Substitutions in a minibinder modelled against a Halalkalicoccus PRC-barrel domain protein

A surface crowded with charged side chains is difficult to bind, because each polar group withdrawn from water needs a new partner to offset the loss. The target, a PRC-barrel domain protein from Halalkalicoccus, posed this problem with its abundance of aspartate and glutamate. All structures and binding effects described here were inferred by computation, and none was observed experimentally.

Target sequence, possibly a single domain of the protein: MAHEFTDEDRDKPVRTADGERIGTVSDVSDGRASVEEEEGLADAIKEKLGWNDSDDGSYELSDAAIDRVDDYGVWIRQI

Starting binder, 84 residues: SVDNLSDEEAIRRIRAIEEEFPDFPADYYVRELSRGPPSALRQLVRAYLEARRAGLSEEEIYRTASAAARRLVREVWARRAAAQ

Predicted complex (target, then binder):
């Protein structure tokens, strides 16, 4: 099920399925969210997420990657 | 001793971690660890209390409790996957 991001989702933590905070929702536009990666995030985790080179350290969340969104944050499907 | 806590008491202590550290998703960990062996909840409480007893900084206590919770969740998942 697709989640439509709004300004209410800005600044939410982004988490792996086991609870690790991996980033923060930094921008919301057109129902989509960009994520600023967490400082010091392990290279192995970035590789599994496909978070490679970007111009500003931000990555767009694909709908397929999202498990759910709640008050604790945006939860990524198990990787 | 932590080993003598009931599940209800362990859950209350885990939820209390979120009162000190609002970024700690206590209800998520309670849900996931309750799917595992009876000791999983108590192991998280033990890790938290040991970090506090060691006099670690607040940041270090949060990291230690969070790392323990994530490890235990992954152990529960691995056990459930092996049972399929």
């Amino acid at each position: 099920m697709a989640h439509e991001f709004t300004d209410e989702d800005r600044d939410k933590p982004v988490r792996t399925a086991d609870g690790e905070r991996i980033g923060t929702v930094s921008d919301v536009s057109d129902g989509r969210a960009s994520v600023e990666e967490e400082e010091g995030l392990a290279d192995a985790i970035k590789e599994k997420l496909g978070w490679n080179d970007s111009d500003d350290g931000s990555y767009e969340l694909s709908d397929a990657a999202i498990d759910r969104v709640d008050d604790y944050g945006v939860w990524i499907r198990q990787i | 001793s932590v080993d003598n806590l009931s599940d209800e008491e362990a859950i209350r202590r885990i939820r209390a971690i979120e009162e000190e550290f609002p970024d700690f998703p206590a209800d998520y960990y309670v849900r996931e660890l309750s799917r595992g062996p009876p000791s999983a909840l108590r192991q998280l409480v033990r890790a938290y209390l040991e970090a506090r007893r060691a006099g670690l900084s607040e940041e270090e206590i949060y990291r230690t409790a969070s790392a323990a919770a994530r490890r235990l969740v992954r152990e529960v998942w691995a056990r459930r996957a092996a049972a399929q």

Each candidate was made from, and compared with, the best design so far, termed the incumbent. All substitutions were in the binder, and residues of the other chain are marked as the target's.

1. The first candidate combined Pro25Gly in a loop, Asp27Trp in helix 2 and Arg74Gln in helix 4. The starting binder could not be placed reliably on the target, so the original residues had no assignable contacts. With these substitutions in place, predicted binding was weaker than for the incumbent. The candidate also lacked a reliable placement, leaving no structural explanation.

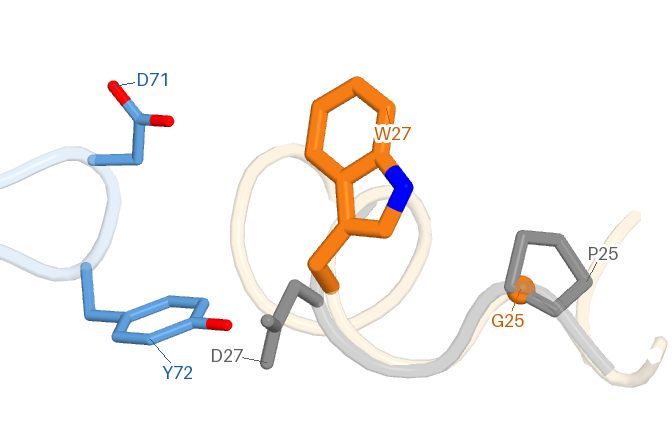
Pro25Gly and Asp27Trp near target Asp71 and Tyr72, with old side chains in gray, new ones in orange and target residues in blue. Each close-up shows one of several predicted models, with close polar atoms joined by dashes; the discussion ignores those that don't recur across predictions.

2. Asn4Asp lay in a loop, Glu8Asp in helix 1 and Ala51Ser in helix 3, again with no known prior contacts. The set was predicted to be beneficial for binding, and this candidate became the incumbent. The binder now took up a defined position, yet none of the new residues touched the target consistently. The contacts did not explain the gain.

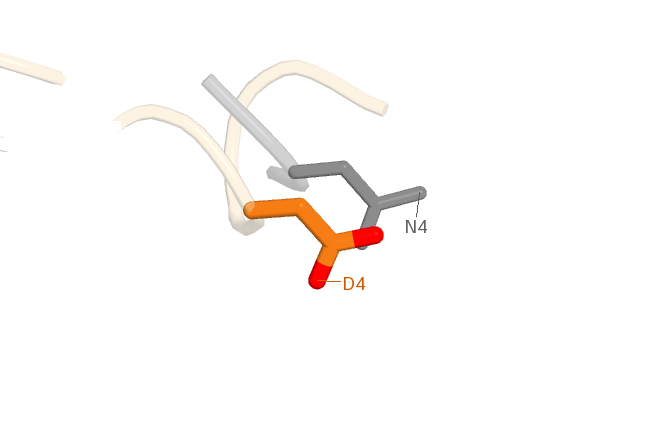
Asn4Asp, with no target residue near enough to be drawn.

3. Arg70Asn, Arg74Tyr and Trp77Leu all fell in helix 4. Arg70 had rested on target Asp18, Gly19 and Glu20, Arg74 had formed a salt bridge with target Asp18, and Trp77 had lain against target Ala17, Asp18 and Gln78. The binder bearing these substitutions greatly underperformed the incumbent in predicted binding. No dependable binding geometry remained. Removing two positive charges and a large ring from beside an acidic loop was a plausible cause, though the effects were not separable.

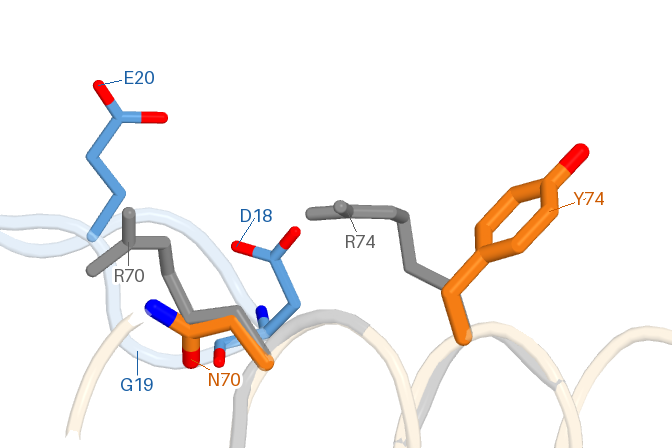
Arg70Asn and Arg74Tyr, superposed beside target Asp18, Gly19 and Glu20.

4. Pro25Ile and Asp27Asn were combined with Thr64Ile in helix 4. Pro25 had packed against target Arg15, Tyr72 and Trp75, while Asp27 had touched target Tyr72 and made a backbone hydrogen bond with it. Thr64 had no stable contact. Applied to the incumbent, the set strongly disfavored modelled binding. The position of the binder became uncertain, perhaps because two neighboring contact residues had been disturbed at once.

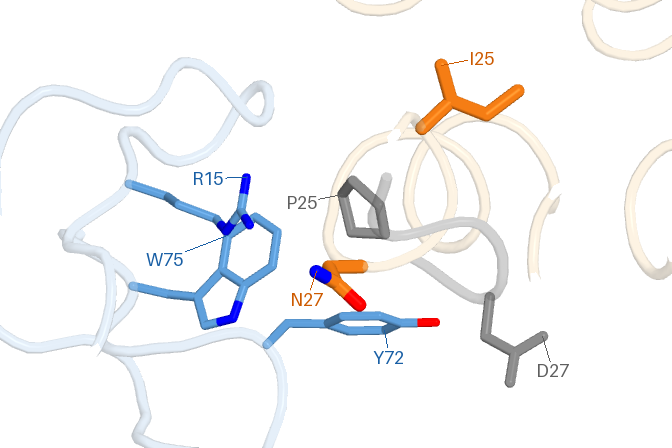
Pro25Ile and Asp27Asn, superposed near target Arg15, Tyr72 and Trp75.

5. Ala10Ser in helix 1 accompanied Glu59Lys and Arg70Met in helix 4. Only Arg70 had made steady contact, along target Asp18 to Glu20. Once these substitutions were made, the binder was predicted to bind more tightly, and all three were carried forward. Met70 packed against target Asp18 and Trp75, while Ser10 and Lys59 had no lasting contacts. The binder shifted, so that Tyr28 gained packing on target Tyr72 and a hydrogen bond to target Asp70. Binder Glu18 lost target Tyr72, and Asp23 gave up a salt bridge with target Arg15 and approached the like charge of target Glu38. Methionine plausibly suited the tryptophan ring, but this candidate alone could not establish that.

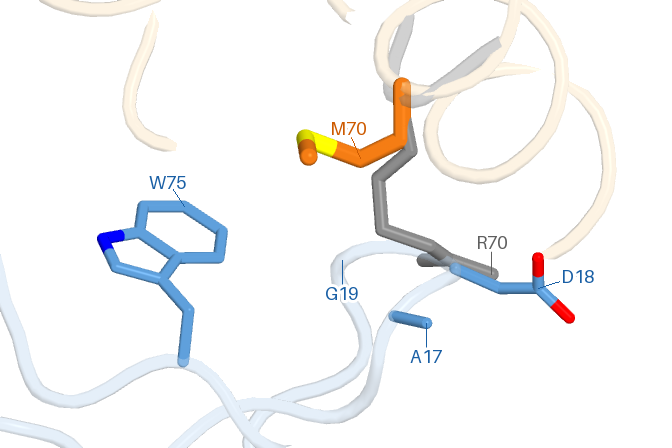
Arg70Met, superposed among target Ala17, Asp18, Gly19 and Trp75.

6. Pro25Asp replaced the loop proline, which now rested against target Arg15. Modelling suggested much poorer binding. No convincing complex formed, even though aspartate could in principle pair with the arginine. The proline's shape or backbone rigidity apparently mattered more than a complementary charge.

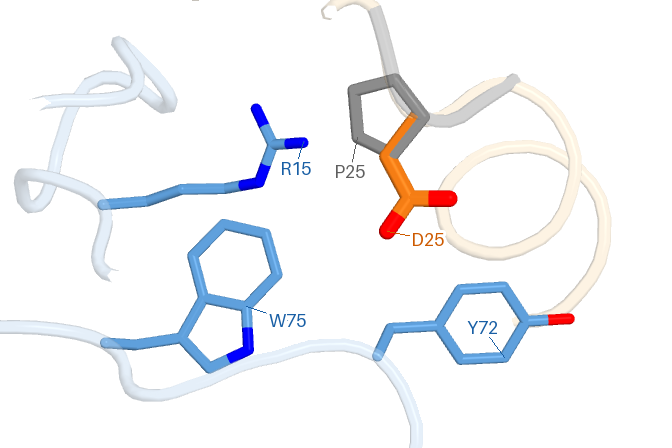
Pro25Asp, superposed near target Arg15, Tyr72 and Trp75.

7. Met70Gln altered the helix 4 residue lying against target Asp18 and Trp75. With glutamine in place, predicted binding was far weaker than for the incumbent, and the binder had no settled position. Glutamine is close to methionine in length, so the likely difficulty was a polar amide where nonpolar packing had been.

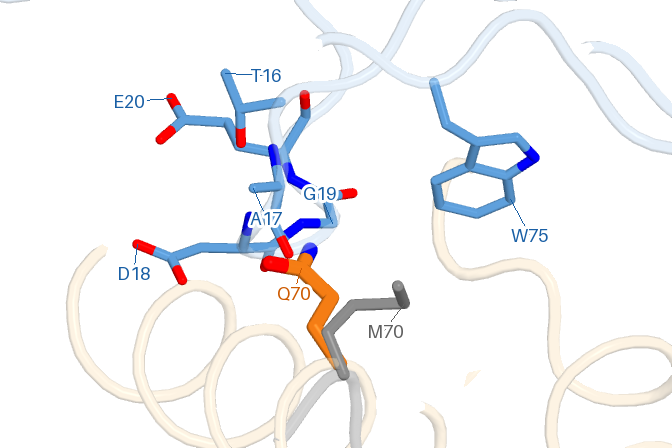
Met70Gln, superposed near target Thr16 to Glu20 and Trp75.

8. Pro25Leu put a larger hydrophobic residue at the loop position touching target Arg15. It was predicted to be highly detrimental to binding, and no new contacts could be assigned with confidence. Neither a charged nor a nonpolar side chain had replaced proline successfully, suggesting that its compact ring held the loop in a suitable shape.

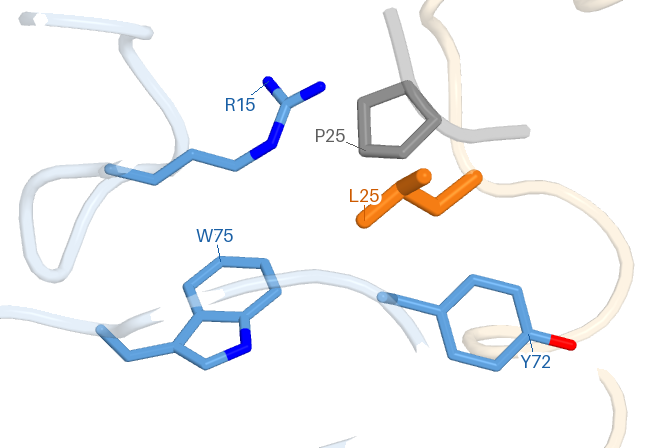
Pro25Leu near target Arg15, Tyr72 and Trp75.

9. Met70Tyr introduced an aromatic ring in place of the methionine contacting target Asp18 and Trp75. This binder was predicted to perform about like the incumbent, which was retained. Tyr70 packed against target Ala17, Asp67 and Trp75 and hydrogen-bonded to target Asp67. As the binder shifted, Pro25 reached target Tyr72, Tyr29 reached target Trp75, and Tyr62 hydrogen-bonded to the backbone of target Gly19. Asp23 moved away from target Glu38, while Asp27 and Arg31 lost target Tyr72. Gains and losses seemed to balance, with packing between position 70 and the tryptophan preserved.

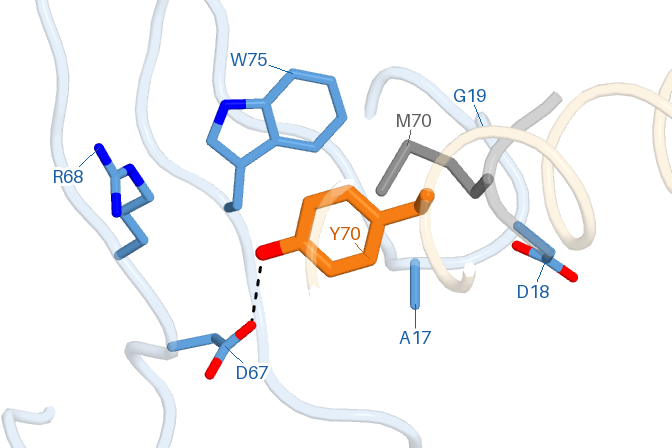
Met70Tyr near target Ala17, Asp18, Asp67 and Trp75.

10. Asp23Tyr in the loop was combined with Tyr28Leu in helix 2 and Arg74His. Asp23 had made a backbone hydrogen bond with target Arg15 and a salt bridge with target Arg21, while lying near target Glu38. Tyr28 had engaged target Asp70, Tyr72 and Trp75, and Arg74 had hydrogen-bonded to the backbone of target Ala17. Together the substitutions strongly disfavored predicted binding, and the complex became ill defined. Any relief of repulsion from target Glu38 was presumably outweighed by the other losses.

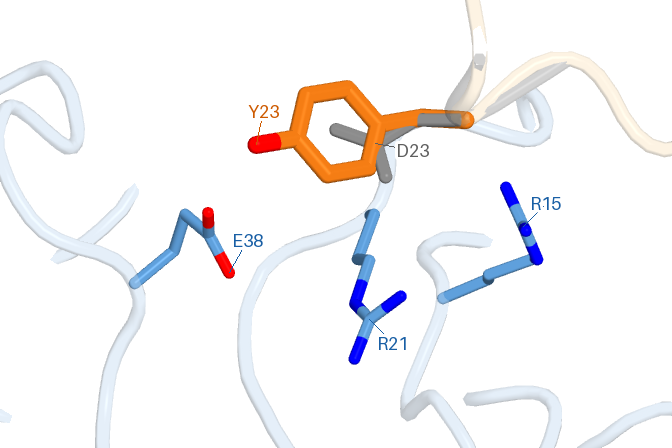
Asp23Tyr, superposed near target Arg15, Arg21 and Glu38.

11. Ser10Leu, Ser66Arg and Arg74Glu came next. Ser10 had no persistent contact, Ser66 in helix 4 had sat against target Gly19, and Arg74 had bonded to the backbone of target Ala17. With these changes, the binder was expected to bind much more loosely, and it could not be positioned reliably. Arginine may have crowded the close approach to the glycine, or glutamate may have been repelled by the acidic loop.

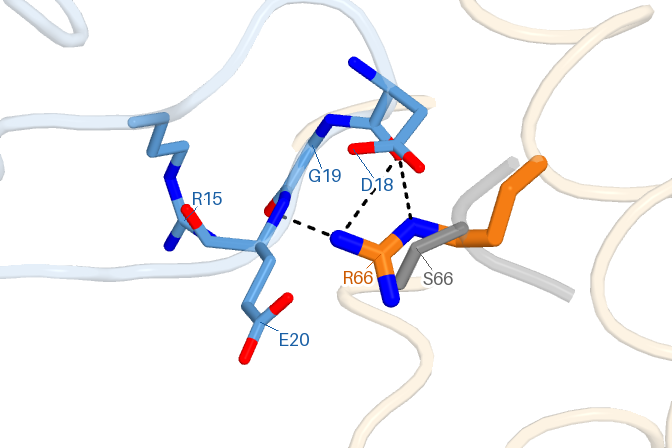
Ser66Arg near target Arg15, Asp18, Gly19 and Glu20.

12. Trp77Leu, taken alone, shrank the helix 4 residue that now lay against target Arg68. The calculation suggested far poorer binding, with no trustworthy arrangement of the two chains. A broad indole ring can support an arginine through packing and cation–π attraction, which the smaller, aliphatic leucine probably could not reproduce.

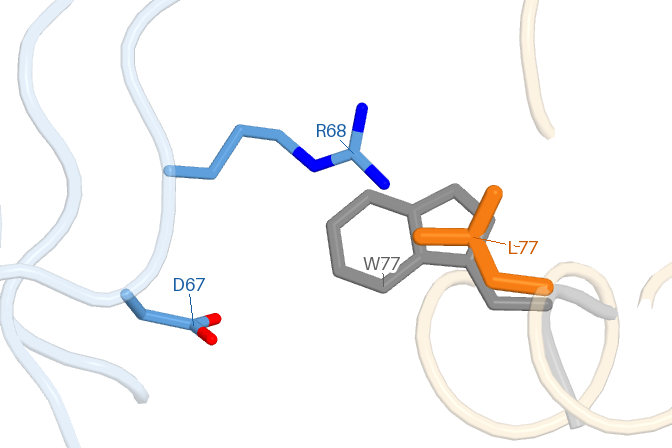
Trp77Leu, superposed near target Asp67 and Arg68.

13. Asp27Glu was combined with Arg63Ser and Ser66Pro in helix 4. Asp27 had touched target Tyr72, Arg63 had formed a salt bridge with target Glu20, and Ser66 had contacted target Gly19. With all three in place, computed binding was much weaker than for the incumbent, and no clear interface emerged. Loss of the ion pair and distortion of the helix by proline were both possible causes.

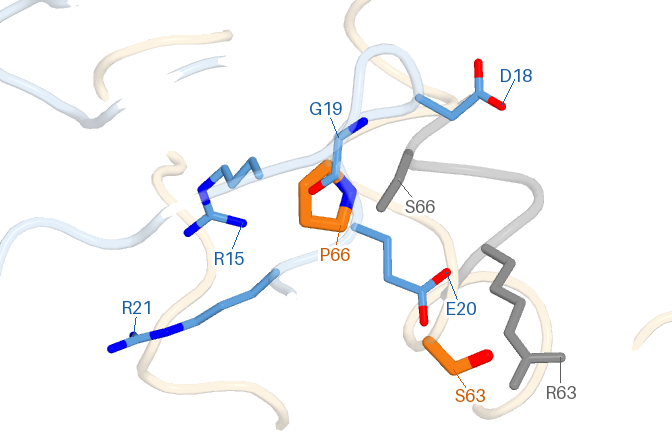
Ser66Pro and Arg63Ser, superposed near target Arg15 and Asp18 to Arg21.

14. Met70Arg restored the original residue in place of the methionine packed against target Asp18 and Trp75. The reversion was predicted to be very detrimental to binding. Arg70 returned to target Asp18, Gly19 and Glu20, and the earlier shift was undone. Binder Glu18 regained target Tyr72, Asp23 left target Glu38 and paired again with target Arg15, and Tyr28 lost target Asp70 and Tyr72. This isolated the value of Met70: packing on target Trp75 appeared to be worth more than a positive charge beside the acidic loop.

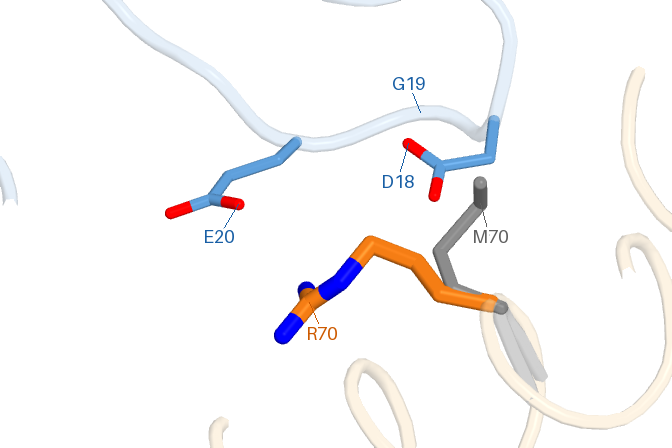
Met70Arg, superposed beside target Asp18, Gly19 and Glu20.

15. Pro25Ile, Tyr28Glu and Arg63Lys altered three contact residues. Pro25 had touched target Arg15, Tyr28 had engaged target Asp70, Tyr72 and Trp75, and Arg63 had paired with target Glu20. The binder bearing them fell far below the incumbent in predicted binding and lacked a credible position. Besides the loss of proline, exchanging an aromatic ring for a carboxylate near target Asp70 was a likely liability.

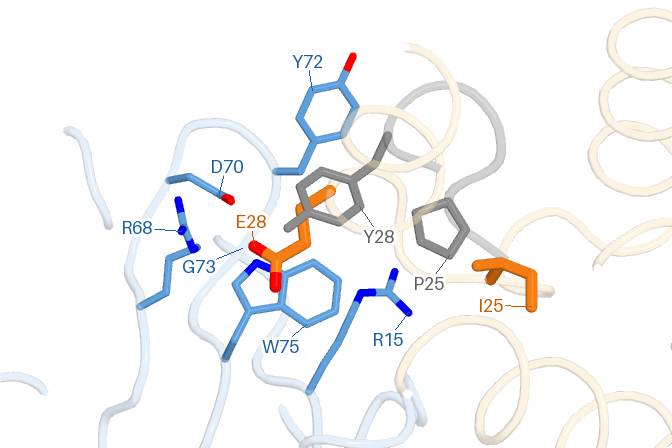
Tyr28Glu and Pro25Ile, superposed near target Arg15, Asp70, Tyr72 and Trp75.

16. Tyr28Phe removed the hydroxyl from a residue that had hydrogen-bonded to target Asp70 and packed against target Tyr72 and Trp75. Applied to the incumbent, it strongly favored predicted binding and was carried forward. Phe28 kept both aromatic contacts without the hydrogen bond. Elsewhere, Arg63 gained packing on target Glu20, and Arg31 drew back from target Tyr72. The ring was apparently the useful part, and the hydroxyl's bond may not have repaid the cost of removing it from water.

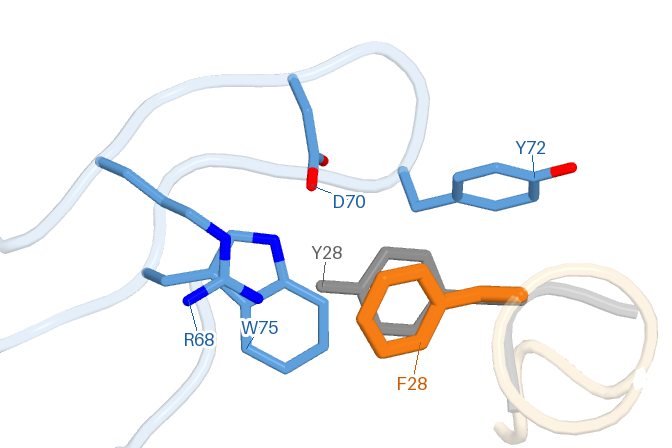
Tyr28Phe near target Arg68, Asp70, Tyr72 and Trp75.

17. Phe28Pro was combined with Ala67Ser and Trp77Phe in helix 4. Phe28 had lain against target Tyr72 and Trp75, Ala67 had touched target Asp18 and shared a backbone-to-backbone hydrogen bond with it, and Trp77 had contacted target Arg68. Once these were changed, the binder was predicted to bind far more loosely, without a well-defined interface. Proline removed the aromatic ring and may have disrupted helix 2, although the other substitutions could also have contributed.

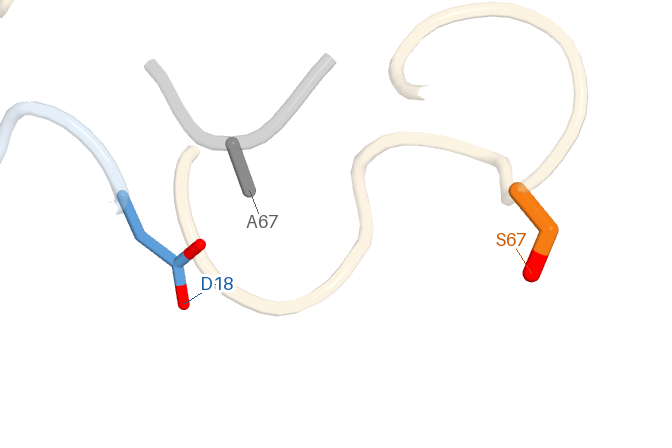
Ala67Ser, superposed beside target Asp18.

18. Phe28Tyr and Arg31Asn in helix 2 accompanied Tyr62Phe in helix 4. Phe28 had packed against target Tyr72 and Trp75, and Arg31 had only grazed target Tyr72. Tyr62 had touched target Glu20 and hydrogen-bonded to the backbone of target Arg21. Modelling suggested much poorer binding. Tyr28 kept the aromatic contacts and recovered its bond to target Asp70, and Asn31 hydrogen-bonded to target Tyr72. However, Phe62 made no stable contact, Asp23 lost target Arg21, and Asp27 lost target Tyr72. Restoring Tyr28 reversed a large predicted gain, and the missing hydroxyl at position 62 may have added to the cost.

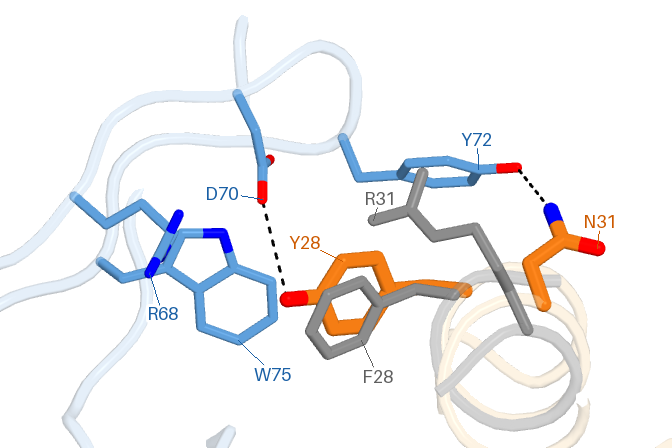
Phe28Tyr and Arg31Asn near target Arg68, Asp70, Tyr72 and Trp75.

19. Phe28Lys, Ala67Leu and Arg74Glu were made together. Phe28 had contacted target Tyr72 and Trp75, and Ala67 had sat against target Asp18. Arg74 had bonded to the backbone of target Ala17 and formed a salt bridge with target Asp18. With these substitutions, predicted binding was far weaker than for the incumbent, and the binder's placement was unresolved. Lost aromatic packing, crowding at position 67 and repulsion from target Asp18 were all plausible reasons.

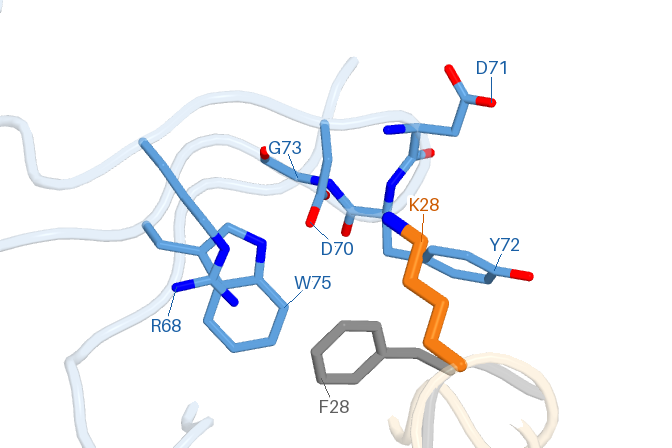
Phe28Lys, superposed near target Asp70, Tyr72 and Trp75.

The best design overall was candidate 16, which carried Asn4Asp, Glu8Asp, Ala10Ser, Tyr28Phe, Ala51Ser, Glu59Lys and Arg70Met. It had a confidently modelled interface and was predicted to bind far better than the starting binder.

Final sequence: SVDDLSDDESIRRIRAIEEEFPDFPADFYVRELSRGPPSALRQLVRAYLESRRAGLSEKEIYRTASAAAMRLVREVWARRAAAQ

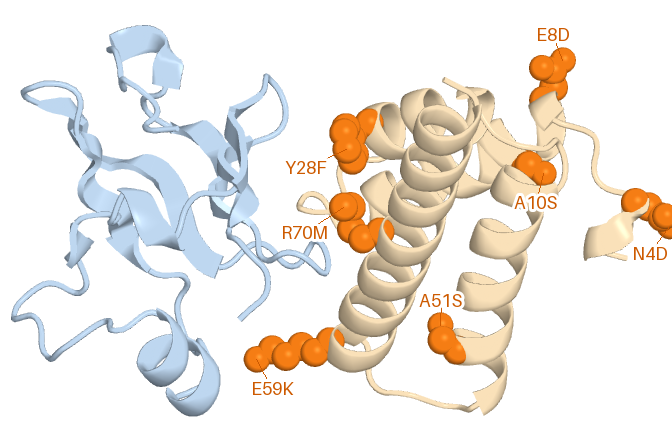
The final complex, with the target in pale blue, the binder in pale orange and side chains differing from the start as orange spheres.

For this target, the predictions favored nonpolar packing on its aromatic residues, flanked by polar contacts. Single substitutions gave the firmest evidence. Position 28 preferred phenylalanine to tyrosine against target Tyr72 and Trp75, and position 70 preferred methionine or tyrosine against target Trp75. Proline was favored at position 25 beside target Arg15, and tryptophan at position 77 against target Arg68.

The other contact residues were changed only in combinations, so their roles were less certain. Helix 4 met the target's acidic loop with small residues, Ser66 and Ala67, where it approached closely. Arg63 and Arg74 paired with target Glu20 and Asp18, respectively, and Tyr62 bonded to the backbone of target Arg21. Asp23 paired with that same arginine, and Asp27 rested on target Tyr72.

The predictions disfavored glutamine or arginine at position 70, aspartate or leucine at 25, leucine at 77 and a hydroxyl on the ring at 28. More tentatively, they argued against bulk at 66 and 67, proline within the contacting helices and negative charge facing the acidic loop.